Interviewer: The target is a flavodoxin-like domain-containing protein from Methanobrevibacter: MNLIIYFSAEGHTKKAAFKLHELISSEIFEIKTEIPYPDDHKKLLEAAKKQWKNREVVELENDINIDKFDTIYLCYPNWFGTLPLAVASFLKSHDFTDKKITAICTHGGSGLGNSLKDIKKLAAGVNIKGSLAIYSEDIK

The starting nanobody, numbered sequentially along its chain, is: QLQLVESGGGLVQAGGSLRLSCTASGSVFIMGWFRQGPGKEREFVAYIVVEVGDIYYADSVKGRFTISRDNAKNTLYLQMNSLKSEDTAVYYCAALNIGRGFGLVWGKGTRVTVSS

A model of the two together, with the target as the first chain:
């Protein structure tokens, strides 16, 4: 059974996740942070950069039980060369034994960065099946 | 612009076979077949996640339909065996474009009619 998980602050990753959802028979889940990120691009970058520099643990507002899903499409933007801290929090909180992840990373020019390496570290037991880097300006 | 060119539709007797083809003009992440029967909503038939090679079938076609892909020709095939009257539909190729203009693309459809 397929699950699409996404985190999106500026909407690009959400659009990509929903386009995937239109073709893949799946459930879809948005990772939501307890403290939302600002809508303004400058304020968003400042908040995200501060969290990154401080090694903050980002608290999540919601969760999903992943036990019934064997295939996960994880959609996230590239932030500072890797996946966002919100995604890190989600990955740490679940057991991915016998789960397959395909990573779908949206970016402004940096590609995947270190995100596959970080997924492997954070998602206990995971099998990374594949990856796709999507240039955010290509998303209609 | 990504284009999908379908072929292979036609009239076939129940129990017969037909092969559909869909050629994509550029890079895709997913390619698949959907169908719309008379008075029905469009429904999933089969798709492949090209990046990883995973293949999925609707329950109604499992064991009868086989999807395959020729990567060199960028072509998706749907082999339909043991056809039934309920398989009568317009069959649409769909793909998720991963090049310029990332998004969903649909073919124009090819009609399959299964006579008893």
């Amino acid at each position: 059974m397929n699950l699409i998980i996404y985190f999106s602050a500026e909407g690009h990753t959400k659009k990509a996740a929903f386009k995937l959802h239109e073709l893949i028979s799946s459930e879809i889940f948005e990772i939501k942070t307890e403290i939302p990120y600002p809508d303004d691009h400058k304020k968003l970058l400042e908040a995200a950069k501060k969290q990154w520099k401080n090694r903050e643990v980002v608290e999540l507002e919601n969760d999903i039980n992943i036990d019934k899903f064997d295939t996960i499409y994880l959609c996230y933007p590239n932030w500072f060369g890797t996946l966002p801290l919100a995604v890190a929090s989600f990955l740490k909180s679940h057991d991915f034994t016998d789960k397959k992840i395909t990573a779908i990373c949206t970016h402004g020019g940096s590609g995947l960065g270190n995100s596959l390496k970080d997924i492997k570290k954070l998602a206990a037991g995971v099998n990374i099946k594949g990856s796709l880097a999507i240039y955010s300006e290509d998303i209609k | 612009q990504l284009q999908l060119v379908e072929s292979g539709g036609g009239l076939v007797q129940a129990g017969g076979s037909l092969r559909l083809s869909c050629t994509a003009s550029g890079s895709v992440f997913i390619m698949g077949w959907f169908r719309q029967g008379p008075g029905k909503e469009r429904e999933f038939v089969a798709y492949i996640v090209v990046e990883v090679g995973d293949i999925y079938y609707a329950d109604s076609v499992k064991g009868r339909f086989t999807i395959s892909r020729d990567n060199a020709k960028n072509t998706l095939y749907l082999q339909m065996n043991s056809l039934k009257s309920e398989d009568t539909a317009v069959y649409y190729c769909a793909a998720l474009n991963i090049g310029r203009g990332f998004g969903l693309v649909w073919g124009k459809g090819t009609r399959v009619t299964v006579s008893s």

Designer: Every structure and binding outcome here comes from computational prediction, and none is measured.

Interviewer: True or false: V49F would boost the binder's affinity for the target.

Designer: False; predicted affinity falls sharply. The binder's Val49 only grazes the target's Tyr73, and with phenylalanine there, the complex cannot be modelled reliably. My inference is that a light contact need not mean room for an aromatic ring. Valine stays.

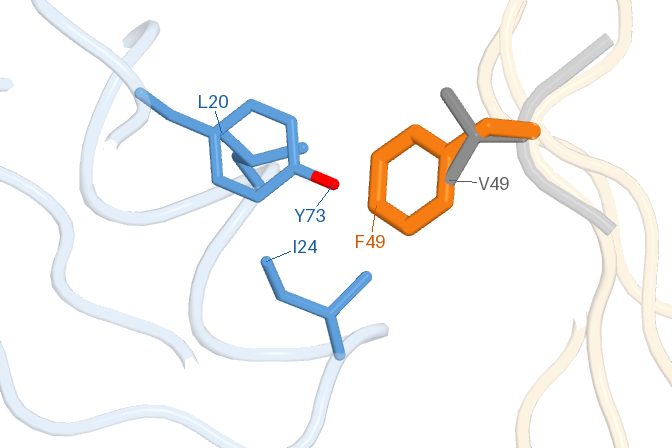
V49F is shown with the old side chain in gray, the new one in orange, and target residues Leu20, Ile24 and Tyr73 in blue. These views use one predicted model apiece and draw its polar contacts as dashes; the text follows the consensus of the predictions, so the two can differ.

Interviewer: Is I98L something I'd regret ordering, binding-wise?

Designer: Probably; predicted binding is worse than for the starting design. The binder's Ile98 rests against the target's Leu132, while the leucine mutant has no dependable placement. The two side chains are equal in size but branch at different carbons, so shape may matter here. The starting design stands.

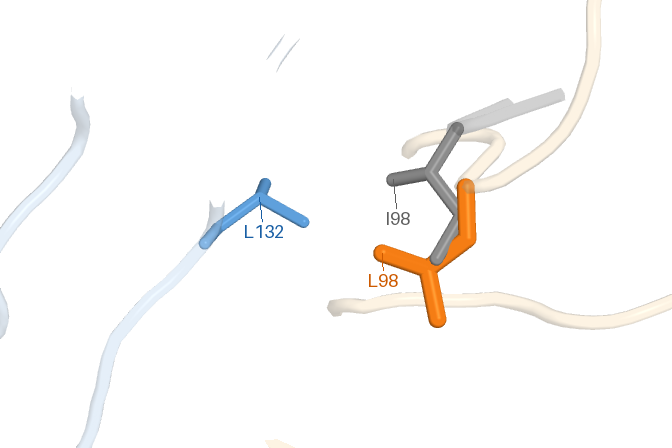
I98L is shown beside target residue Leu132.

Interviewer: Is binding lower or higher after Y47Q?

Designer: Lower, by prediction. The binder's framework residue Tyr47 lies against the target's Ile24 and hydrogen-bonds to its Asn2 and the backbone of its Ser25. How the mutant sits is uncertain. Glutamine can form hydrogen bonds too, but probably cannot replace the ring's broad, rigid surface. Tyrosine stays.

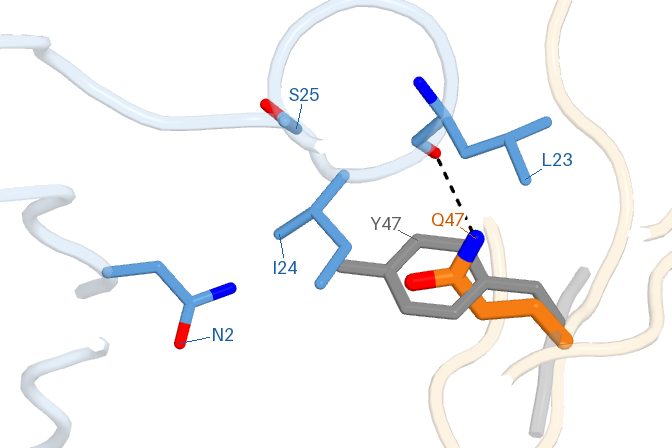
Y47Q is shown with target residues Asn2, Leu23, Ile24 and Ser25.

Interviewer: Will the target be bound less tightly after I98S?

Designer: No, it is predicted to be bound more tightly. Serine keeps little of isoleucine's contact with the target's Leu132, but salt bridges appear from binder Asp54 to target Lys100 and from binder Arg100 to target Asp138. The binder's Leu96 also reaches the target's Leu23. In exchange, binder Tyr47 loses its bond to target Ser25, and binder Phe102 its packing against target Asp138. A smaller residue may let the binder's CDR3 loop settle differently. This becomes the best design so far.

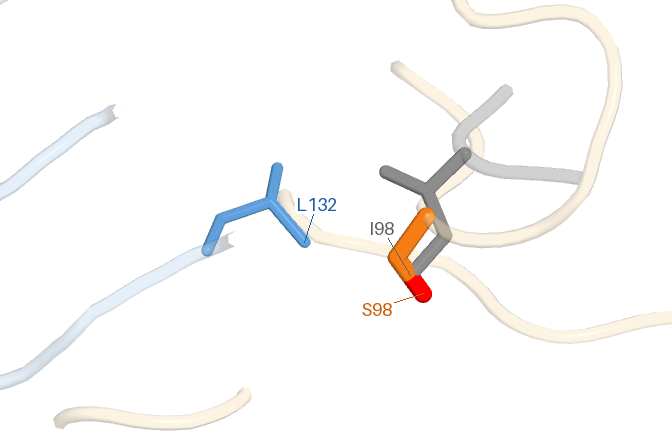
I98S is shown beside target residue Leu132.

Interviewer: Can you tell me whether adding L104M damages the interface?

Designer: Yes, binding is expected to suffer. The binder's Leu104 lies against Glu22 and Leu23 on a target helix, and methionine keeps only the Leu23 contact. A branched side chain seems to cover this patch better than a slender, flexible one, so leucine stays.

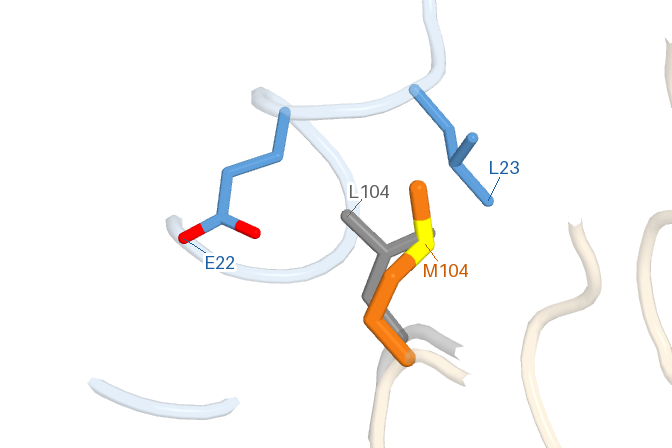
L104M is shown with target residues Glu22 and Leu23.

Interviewer: Does V52A improve recognition of the target?

Designer: No; predicted recognition is about the same. The binder's Val52 leans on Lys129 in a target loop, which alanine hardly reaches. That contact apparently contributes little. With nothing gained, valine is kept.

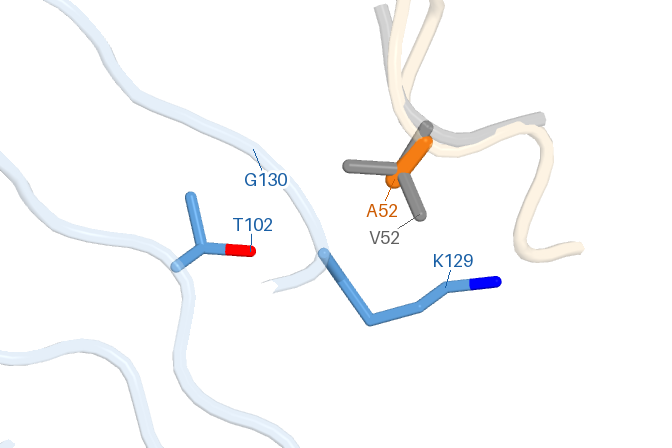
V52A is shown with target residues Thr102, Lys129 and Gly130.

Interviewer: True or false: G101P would raise affinity.

Designer: True, computed affinity goes up. The binder's Gly101 only brushes the target's loop residues Asp138 and Lys140, whereas proline sits against both. Binder Tyr47 regains its bond to the target's Ser25 backbone and binder Ser98 meets target Leu132, though binder Leu96 leaves target Leu23. Proline adds nonpolar surface and restricts the backbone, and either could help. The best design so far now carries I98S+G101P.

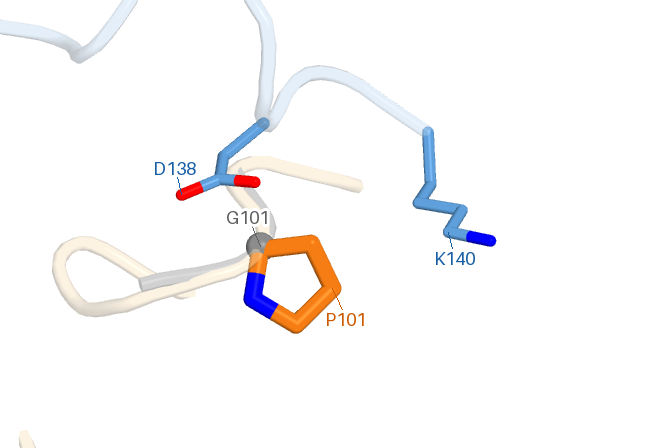
G101P is shown with target residues Asp138 and Lys140.

Interviewer: Would I regret ordering S98Y?

Designer: Probably; predicted binding gets much worse. Tyrosine contacts the target's Leu132, as serine does, and binder Phe102 regains its packing against target Asp138. But binder Tyr47 loses its bond to target Ser25, and binder Tyr56 loses its hydrogen bond and packing with target Asn2. Bulk here may shift the binder enough to disturb its framework contacts. Serine stays.

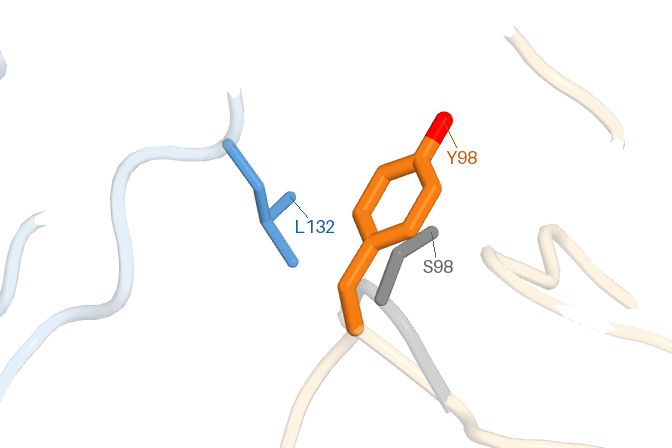
S98Y is shown beside target residue Leu132.

Interviewer: Is binding lower or higher after L104Y?

Designer: Much lower, in the prediction. Tyrosine keeps leucine's contacts with the target's Glu22 and Leu23, reaches its Lys19, and hydrogen-bonds to Glu22. However, the binder's Leu96, Ser98 and Pro101 lose their packing against the target's Lys19, Leu132 and Asp138, respectively. The large ring seems to win local contacts at the expense of the rest of the loop. Leucine stays.

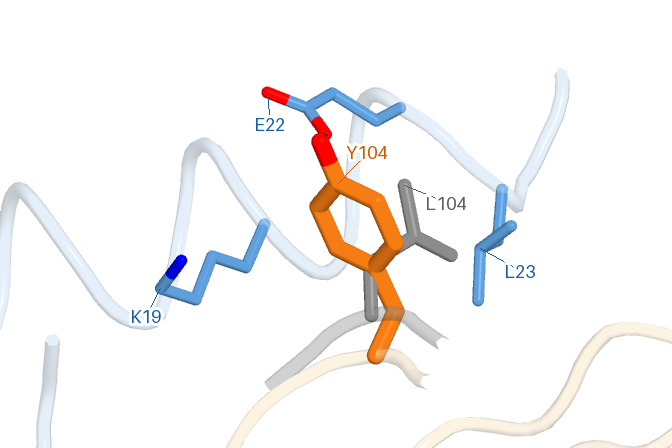
L104Y is shown with target residues Lys19, Glu22 and Leu23.

Interviewer: Will the target be held less tightly after L96V?

Designer: Yes, less tightly, as modelled. The binder's Leu96 contacts Lys19 and Leu20 on the target helix, while valine meets Leu23 instead. Both side chains are hydrophobic, so leucine's extra reach is probably what counts. The replacement is dropped.

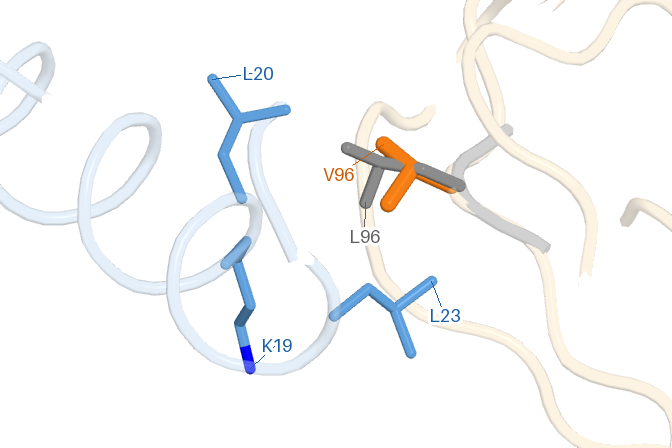
L96V is shown with target residues Lys19, Leu20 and Leu23.

Interviewer: Could you say whether P101K harms the interface?

Designer: Yes, predicted binding suffers badly. Proline fits against the target's Asp138 and Lys140, but lysine only skims Asp138. The binder's neighboring Arg100 also loses its packing against the target's Tyr135 and Asp138, along with its salt bridge. This suggests that proline holds the loop in a useful shape, which a positive charge near an aspartate cannot make up for. Proline stays.

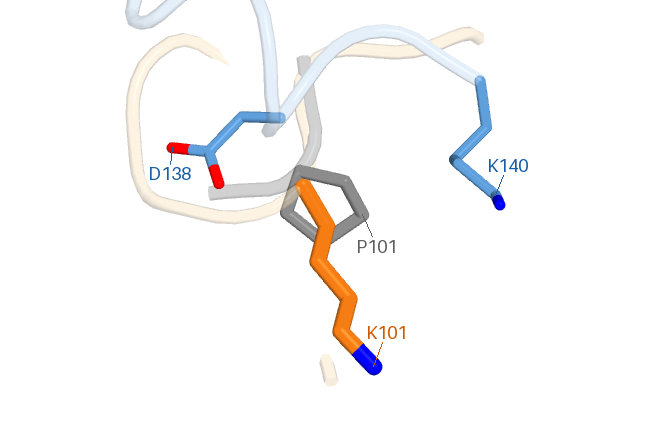
P101K is shown with target residues Asp138 and Lys140.

Interviewer: Does F102R confer better recognition?

Designer: No, predicted recognition worsens greatly. The binder's Phe102 nestles among the target's Ala16, Lys19, Leu20, Leu132, Ile134 and Ile139, and its backbone hydrogen-bonds to the target backbone at Asp138 and Lys140. The mutant yields no trustworthy arrangement of the complex. This largely nonpolar pocket between helix and strand is presumably a poor home for a charge. Phenylalanine stays.

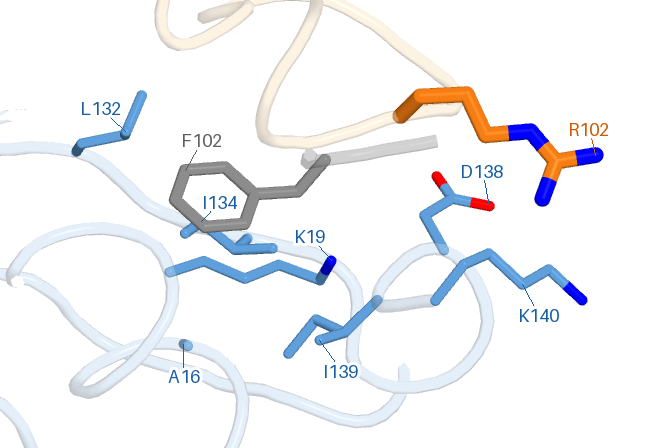
F102R is shown with target residues Ala16, Lys19, Leu132, Ile134, Asp138, Ile139 and Lys140.

Interviewer: True or false: R100I would boost affinity.

Designer: False; computed affinity goes down. The binder's Arg100 lies along the target's Tyr135 and Asp138 and forms a salt bridge with the aspartate. Isoleucine still touches Asp138, but loses the charge pairing and the tyrosine contact, which likely explains the drop. Arginine stays.

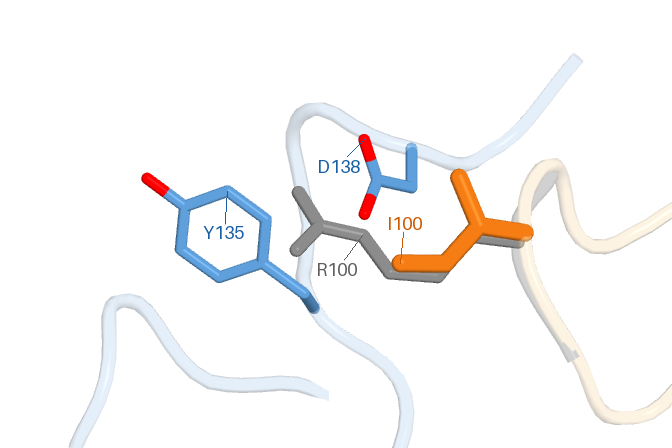
R100I is shown with target residues Tyr135 and Asp138.

Interviewer: Is R100K an order I'd regret?

Designer: Probably; binding is predicted to weaken. Lysine touches the target's Asp138 but reproduces neither arginine's salt bridge nor its contact with target Tyr135. Binder Pro101 also loses its packing against Asp138. Positive charge alone appears insufficient, and arginine's length and flat guanidinium group may both matter. Arginine is kept.

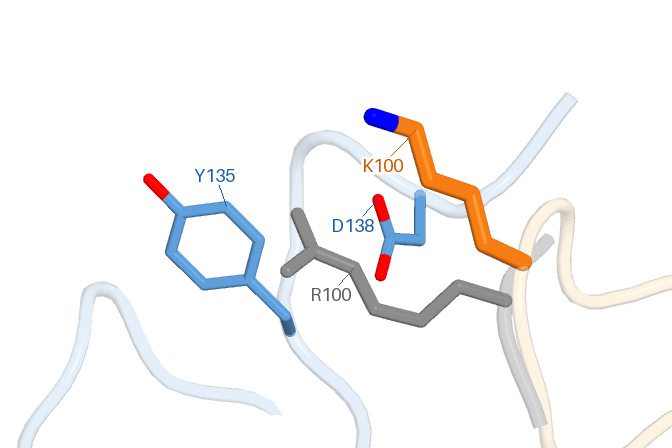
R100K is shown with target residues Tyr135 and Asp138.

Interviewer: Is binding lower or higher after V52Y?

Designer: Neither; it is predicted to be essentially the same. Tyrosine keeps valine's contact with the target's Lys129 and adds a hydrogen bond to its Thr102. Meanwhile, binder Phe29 loses contact with target Ile104, and the binder's Tyr47 and Tyr56 lose hydrogen bonds to the target's Ser25 and Asn2, respectively. The gain and losses may cancel. Valine remains.

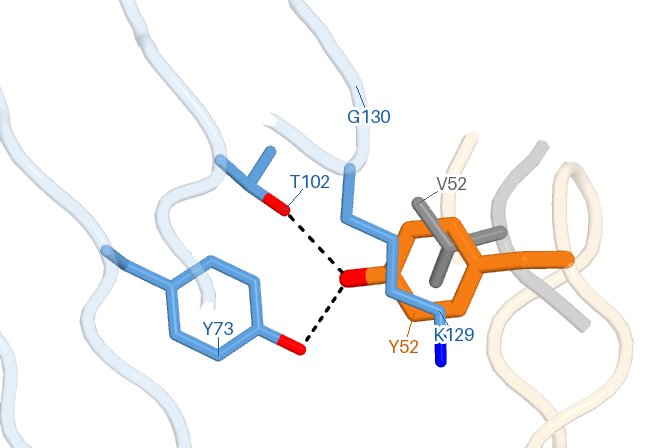
V52Y is shown with target residues Tyr73, Thr102, Lys129 and Gly130.

Interviewer: Will the target be bound less tightly after I30A?

Designer: No, more tightly, according to the prediction. The binder's Ile30 presses against the target's Leu23 and Ile24, which alanine scarcely touches. Yet the binder's Tyr47 and Leu96 both gain contact with Leu23, while Leu96 gives up the target's Lys19. Trimming this side chain may let its neighbors close around the helix. The replacement is carried forward.

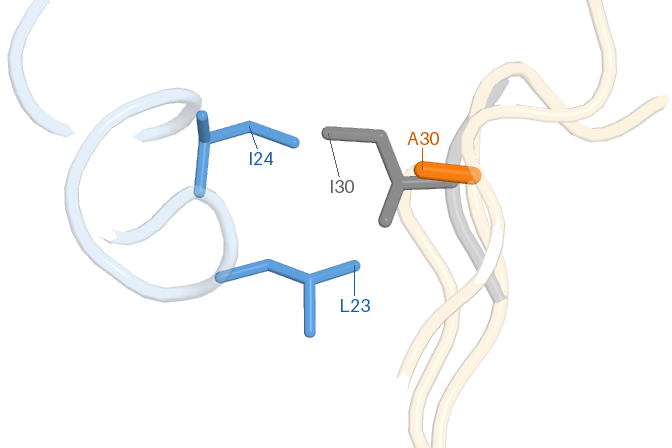
I30A is shown with target residues Leu23 and Ile24.

Interviewer: Which design comes out best overall?

Designer: The one carrying I30A+I98S+G101P. It is predicted to bind far better than the starting nanobody, and its interface is modelled with confidence. Its sequence is: QLQLVESGGGLVQAGGSLRLSCTASGSVFAMGWFRQGPGKEREFVAYIVVEVGDIYYADSVKGRFTISRDNAKNTLYLQMNSLKSEDTAVYYCAALNSGRPFGLVWGKGTRVTVSS

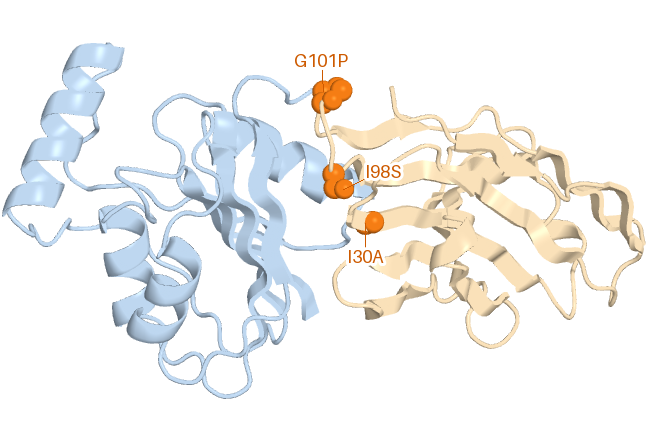
The whole final complex is shown with the target in pale blue, the binder in pale orange, and the side chains changed by I30A+I98S+G101P as orange spheres.

Interviewer: What does this target want from a binder?

Designer: The predictions favor hydrophobic side chains against its helix and strands, supported by specific polar contacts. In the final model, binder Phe102 sits among the target's Ala16, Lys19, Leu132 and Ile134, with backbone bonds to its Asp138 and Lys140. Binder Phe29 covers the target's Leu20, Tyr73, Thr102, Ile104 and Leu132, and binder Phe34 meets target Leu23, though no mutant tests either.

Along the target helix, the favored binder residues are leucines at 96 and 104, and tyrosine at 47, which combines packing with hydrogen bonds. Beside the target's Asp138, they are arginine at 100 for the salt bridge and proline at 101 for a close, probably stiffer fit. Small residues do best at binder positions 30 and 98, while 52 tolerates both alanine and tyrosine.

The predictions argue against aromatic bulk at binder positions 49, 98 and 104, and against a positive charge at 101 or 102. They also disfavor the seemingly conservative L96V, R100K and L104M, which suggests that reach and shape matter here even when the chemical class is preserved.